# Nanobody design against a cupredoxin-like protein from Allobranchiibius

A loop histidine is the most distinctive residue of this site, which also includes a cysteine, a second histidine and a methionine. The target is a putative cupredoxin-like copper-binding protein from Allobranchiibius, possibly a single domain of it, and the binder is a 121-residue nanobody.

Target sequence: MTFTPGTYTFDVKNGGSATHALKIVGPGVDKSTSDIAAGKSATLTVTLKAGTYDVNCPVANHKMLGMDVKIKVA

Starting nanobody: QVQLQESGGGLVQPGGSLRLSCAASGRVSSLDSYSWFRQAPGKEREFVAVAFPGSFVSFYADSVQGRFTVSRDDAKNTVYLQMNSLKPEDTAVYYCAIDVYGRGGDEYTYWGQGTQVTVSA

All structures are models, and their effects on binding are estimates that no experiment has tested. Each round makes one change to the parent, the best design so far, and is compared with it. Numbering is sequential along each chain, without an antibody scheme.

At the start, the binder's Ser58 and Tyr60 form backbone hydrogen bonds with the target's Lys13 and Asp11. The binder's Phe47, Phe52 and Phe59 rest on hydrophobic side chains, and its Asp99 bonds to the backbone of the target's Met1.

## The CDR3 edge and the CDR2 turn

The first round changes the binder's Tyr101 to Phe, in CDR3, where the tyrosine only grazes the target's Lys70. Predicted affinity is about level, and the parent stays. The phenylalanine makes no lasting target contact, so the hydroxyl probably contributes little.

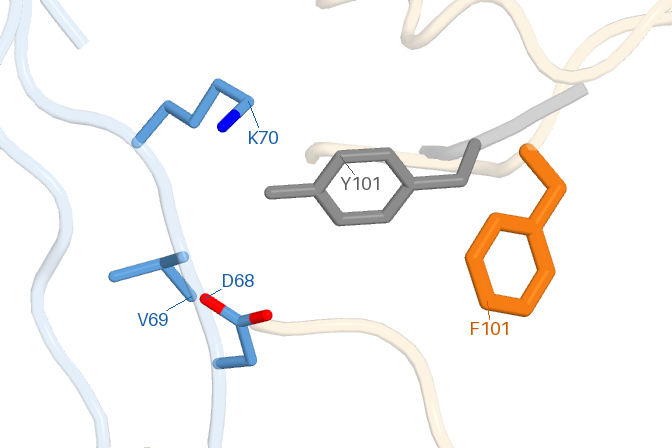
Tyr101 to Phe near the target's Asp68, Val69 and Lys70, with the old side chain gray, the new one orange and target residues blue. Each close-up shows one of several predicted models, with close polar atoms joined by dashes; the description keeps to bonds found in a majority of the models.

In CDR2, the next change is Pro53 to Ile, replacing a residue with no consistent hold on the target. The variant ranks lower and is dropped. Its model does not settle on a reliable binding position. Proline restricts the backbone, and may help shape the loop even without touching the target.

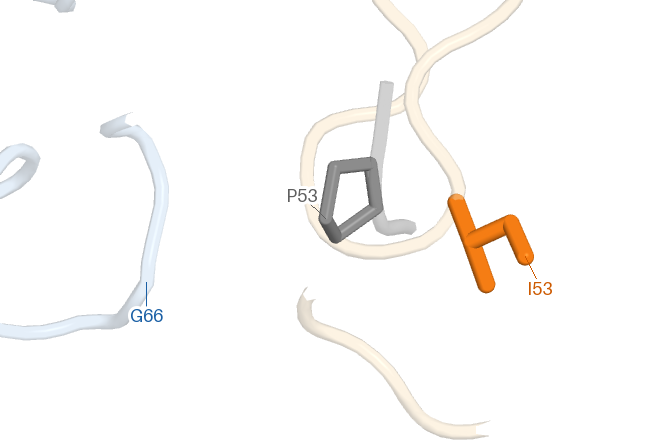
Pro53 to Ile, shown with the target's Gly66.

## The CDR2 strand and the floor of CDR1

The binder's Val57 lies against the target's Leu22, and this round changes it to Leu. The change is predicted to stabilize the complex and is carried forward. Leucine reaches the target's Val12, His20, Cys57 and Met67, while the binder's Phe52 adds contacts with Met67 and Asp68, and its Phe37 with Phe3. The longer side chain likely fills this largely nonpolar patch more completely.

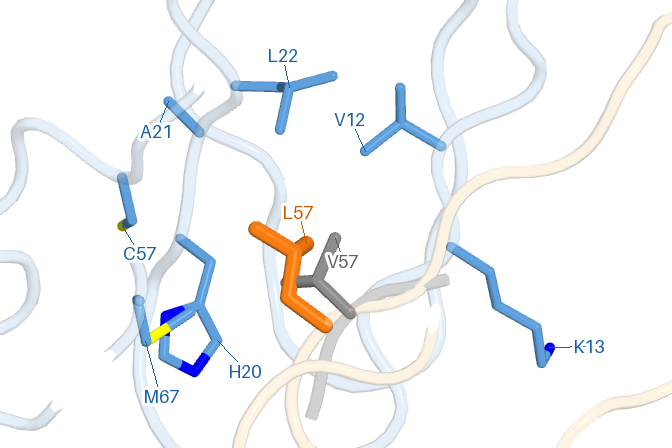
Val57 to Leu among the target's Val12, His20, Leu22, Cys57 and Met67.

Next door, Ser58 to Trp alters the binder residue whose backbone pairs with the target's Lys13. Predicted affinity falls sharply, so serine stays. The nanobody shifts, with tryptophan lying against Asp11 and Lys13 and its backbone bonding to Asp11 instead. The binder's Phe52 loses Leu22 and Met67. The bulky ring seems to displace the strand pairing at the expense of the packing nearby.

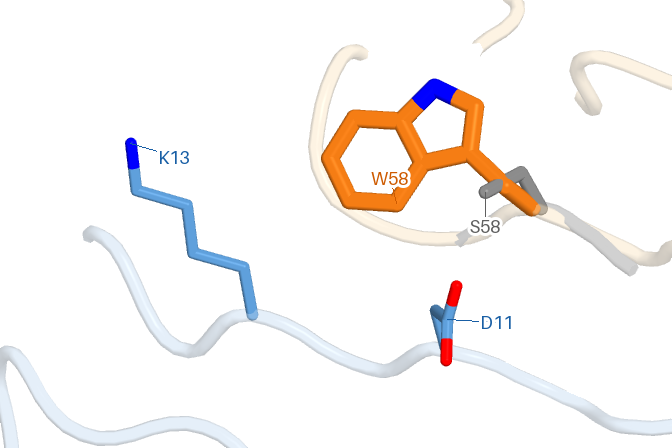
Ser58 to Trp beside the target's Asp11 and Lys13, with the old binder laid onto the new pose.

Leu57 to Phe puts a ring where the binder's leucine meets the target's Val12, His20, Cys57 and Met67. This design is expected to be a weaker binder and is set aside. The ring adds Asn14, Ala21 and Leu22 but gives up Cys57, and the binder's Phe52 again loses Leu22 and Met67. Phenylalanine may be too large to share this patch with its neighbor.

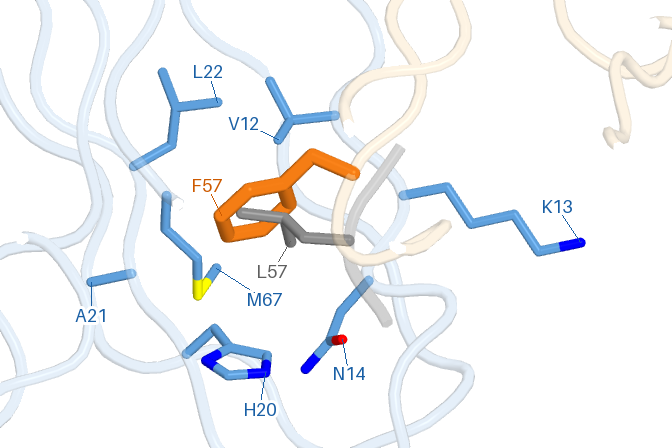
Leu57 to Phe among the target's Val12, Asn14, His20, Ala21, Leu22 and Met67.

In CDR1, the binder's Ser35 brushes the target's Met1, and the change is Ser35 to Arg. It is predicted to destabilize the complex severely and is not kept. No dependable binding arrangement emerges. A long, charged side chain plausibly has no room beside the methionine.

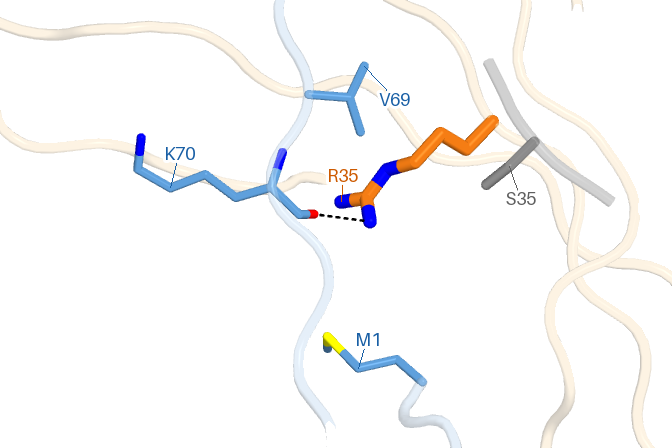
Ser35 to Arg near the target's Met1, Val69 and Lys70.

## The His20 loop and the strands beside it

Ser55 to Asp changes a CDR2 residue that has no stable contact with the target. Predicted affinity rises, and this design becomes the parent. Aspartate sits against the target's Gly16 and His20, and forms hydrogen bonds with His20 and the backbone of Ser17 and Ala18. The binder's Phe56 also picks up Gly15. A carboxylate is well suited to accepting bonds from a loop's backbone amides, which probably explains the gain.

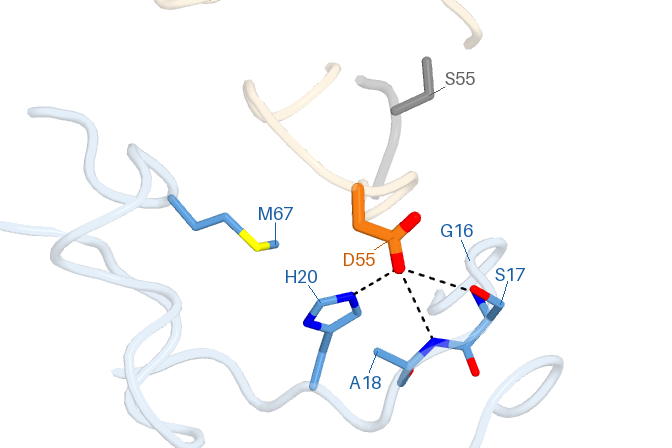
Ser55 to Asp at the target's Gly16, Ser17, Ala18 and His20, with the old binder laid onto the new pose.

The binder's Phe52 now covers the target's Leu22, Val55, Asn56, Met67 and Val69, and the round changes Phe52 to His. The result ranks far lower, leaving the parent in place. The model cannot place this variant on the target with confidence. A smaller, polar ring is likely a poor partner for such a hydrophobic surface.

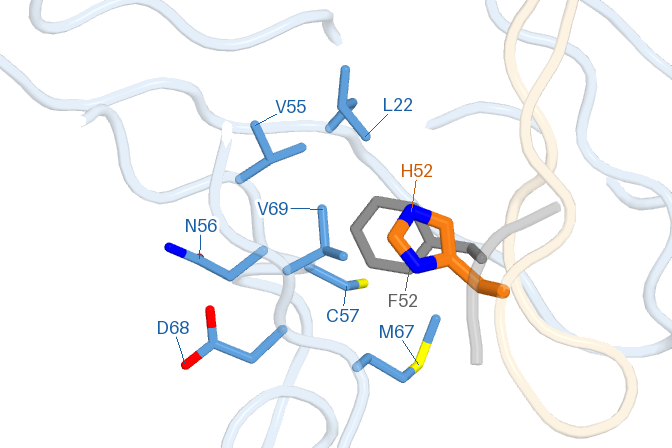
Phe52 to His facing the target's Leu22, Val55, Asn56, Met67 and Val69.

Glu107 to Lys reverses the charge of a CDR3 residue that leans on the target's Lys70. Predicted affinity falls, and glutamate is retained. The new lysine only skims Asp68, Val69 and Lys70, while the binder's Trp111 gains a contact with Met1 and its Val50 loses one. Setting a positive charge beside Lys70 probably turns an attraction into a repulsion.

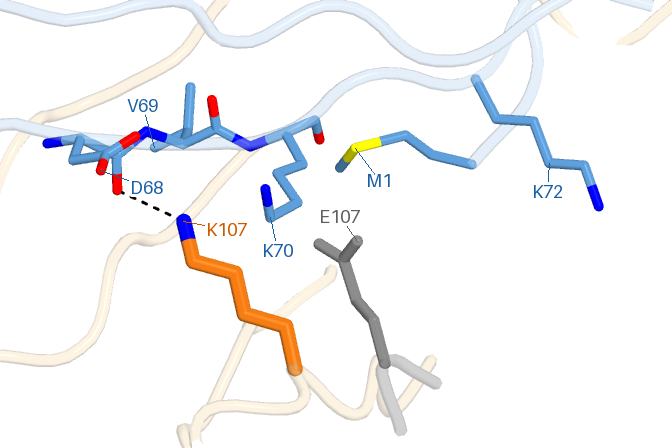
Glu107 to Lys near the target's Asp68, Val69, Lys70 and Lys72.

In the current parent, the binder's Leu57 touches the target's Asn14, His20 and Met67. The change is Leu57 to Ile, an isomer of the same size. It is expected to be a much weaker binder and is discarded. Isoleucine keeps His20 and Met67 and trades Asn14 for Val12, a difference that hardly explains so large a drop. Shape may matter, since isoleucine, like the original valine, branches right next to the backbone.

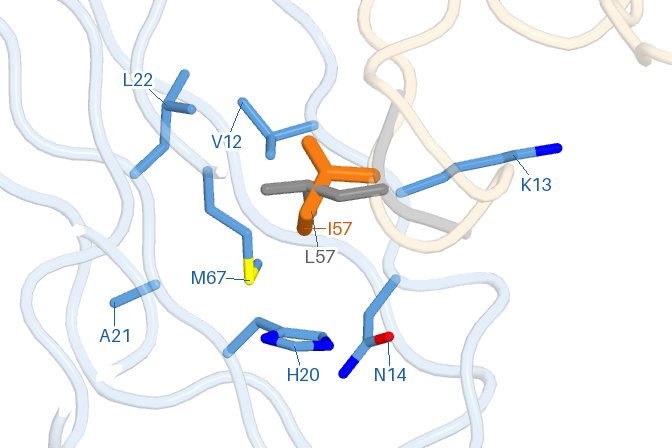
Leu57 to Ile among the target's Val12, Asn14, His20 and Met67.

## The CDR2 tip, the target's helix and Met1

Gly54 to Phe adds a side chain at a binder position that only just reaches the target's Met67. The change is predicted to stabilize the complex greatly, and it joins the parent. The ring nestles against His20, His62, Leu65 and Met67, and the binder's Glu107 gains a hydrogen bond to the backbone of Lys70. Phenylalanine likely buries a surface between the loop and the helix that glycine leaves uncovered.

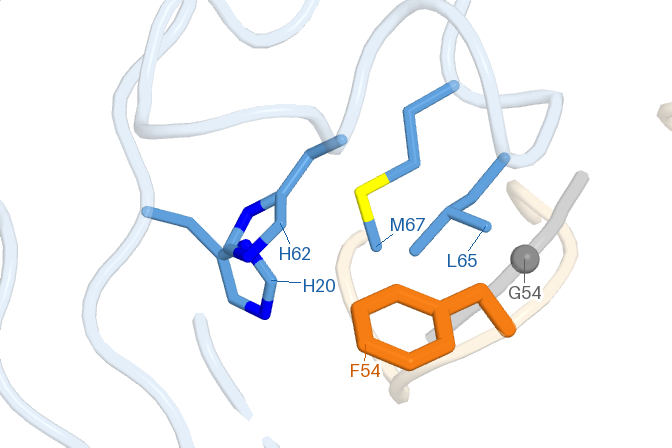
Gly54 to Phe against the target's His20, His62, Leu65 and Met67.

The binder's Phe56 rests on the target's Gly15 and Gly16 and forms backbone hydrogen bonds with both. With Phe56 to Gln, the design ranks higher and becomes the parent. Glutamine keeps those bonds and the contact with Gly15. Elsewhere, the binder's Glu44 meets Thr4 and its Asp99 bonds to the Met1 backbone, while its Glu107 loses the bond to Lys70. The contacts do not clearly explain the gain, though a polar side chain may suit a position held mainly through its backbone.

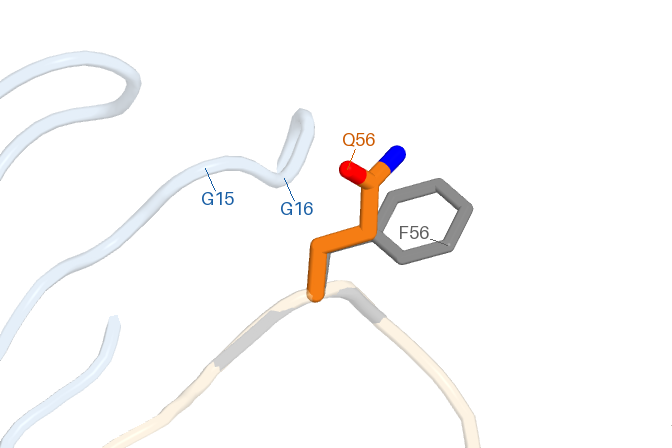
Phe56 to Gln beside the target's Gly15 and Gly16.

The binder's Pro53 by now lies against the target's Gly66, and this round changes Pro53 to Glu. Predicted affinity drops steeply, so proline remains. Glutamate still touches Gly66, but distant contacts disappear: the binder's Phe37 with Phe3, Glu44 with Thr4, and Thr109 with the Met1 backbone. A looser turn may reseat the nanobody, and a charge with no evident partner could add to the cost.

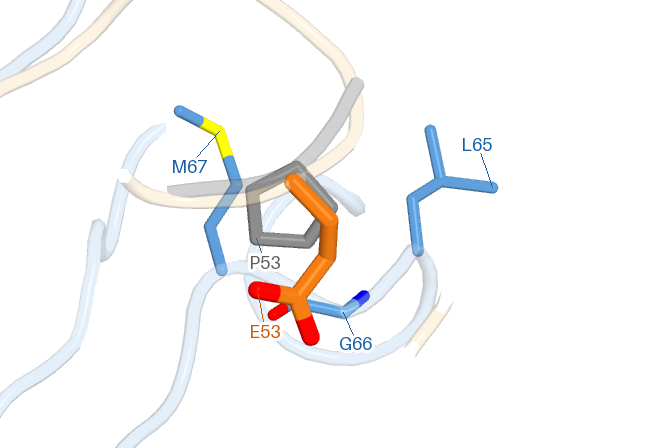
Pro53 to Glu near the target's Leu65, Gly66 and Met67.

Ser35 to Val returns to the CDR1 serine at the fringe of the target's Met1. The design ranks about the same and is not adopted. Valine makes firmer contact with Met1, and the binder gains contacts with Gly66 and Val69. However, its Phe37 leaves Phe3, its Glu44 leaves Thr4, and its Asp99 loses the bond to Met1. A small side chain appears to fit here, with gains and losses roughly canceling.

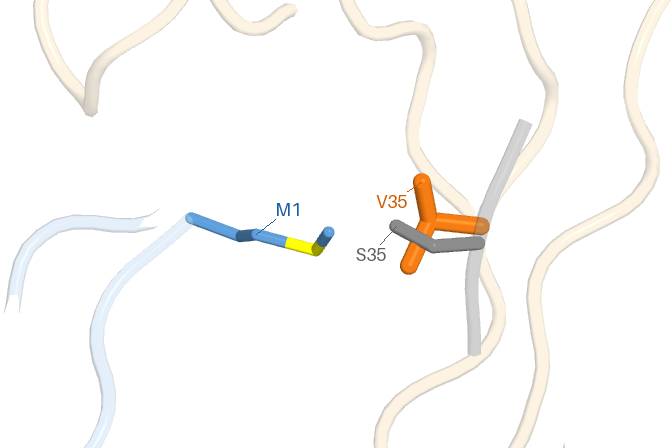
Ser35 to Val beside the target's Met1.

Asp55 to Gly removes the binder side chain that bonds with the target's His20 and the backbone of Ser17 and Ala18. The change is predicted to destabilize the complex heavily and is rejected. Glycine has only glancing contact with the loop, and those hydrogen bonds vanish. Together with the comparison to serine, this suggests that the carboxylate itself secures the loop.

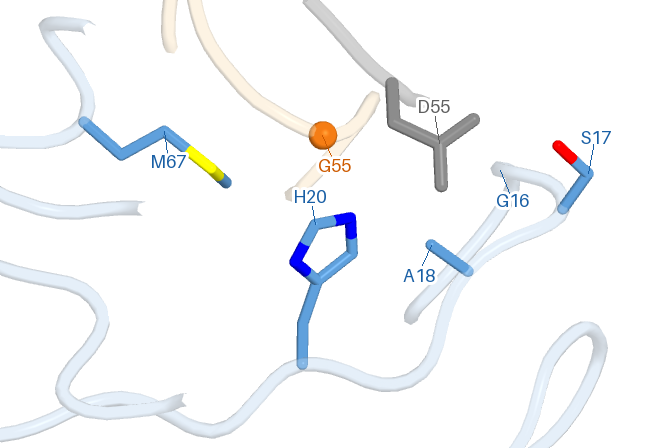
Asp55 to Gly at the target's Gly16, Ser17, Ala18 and His20.

Pro53 to Ala places a small, uncharged residue where the binder's proline meets the target's Gly66. This variant is expected to be a weaker binder, and the parent stands. Alanine keeps the Gly66 contact, yet the binder's Glu44 again loses Thr4 and its Thr109 loses the bond to Met1. Since isoleucine, glutamate and alanine all rank below proline, its backbone constraint is the likeliest common factor.

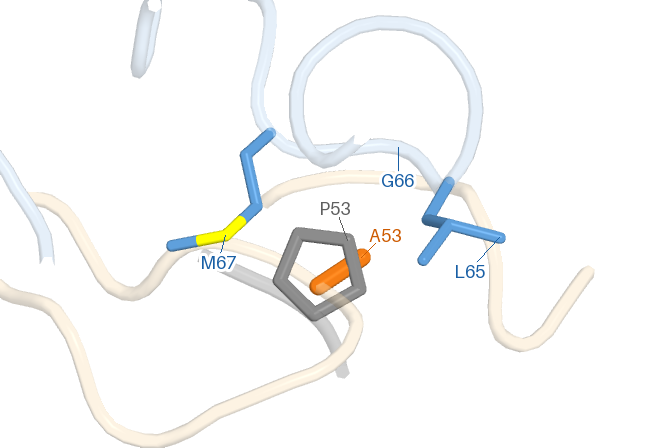
Pro53 to Ala near the target's Leu65, Gly66 and Met67.

## The whole interface

The best design carries Gly54 to Phe, Ser55 to Asp, Phe56 to Gln and Val57 to Leu, all in CDR2. It ranks far higher than the starting nanobody, and its interface is predicted with confidence.

Final nanobody: QVQLQESGGGLVQPGGSLRLSCAASGRVSSLDSYSWFRQAPGKEREFVAVAFPFDQLSFYADSVQGRFTVSRDDAKNTVYLQMNSLKPEDTAVYYCAIDVYGRGGDEYTYWGQGTQVTVSA

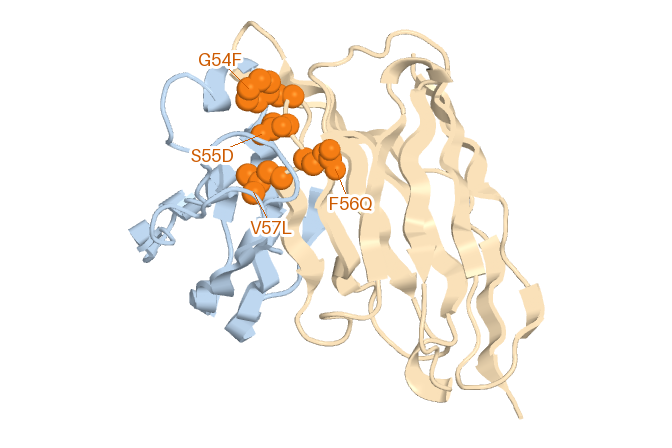
The whole final complex, with the target pale blue, the binder pale orange and the side chains that differ from the start as orange spheres.

The predictions favor a binder that surrounds the target's His20 and Met67 with CDR2. That means phenylalanine at binder position 54 to reach His62 and Leu65, aspartate at 55 to bond with the His20 loop, and leucine at 57. Phenylalanine at 52 covers the hydrophobic surface around Leu22 and Val69, proline at 53 probably holds the turn, and glutamine is preferred to phenylalanine at 56.

The modeled interface also rests on the binder's Ser58, Tyr60 and Asp62 pairing with the backbone of the target's Lys13, Asp11 and Thr9. The binder's Phe37, Phe47 and Phe59 cover the area around Phe3 and Phe10, although no round tests them. Glutamate is favored over lysine at binder position 107, opposite Lys70, while 35 accepts serine or valine and 101 accepts tyrosine or phenylalanine.

In the binder, the predictions argue against tryptophan at 58, arginine at 35, histidine at 52, a ring or a beta-branched side chain at 57, and giving up either Pro53 or the carboxylate at 55.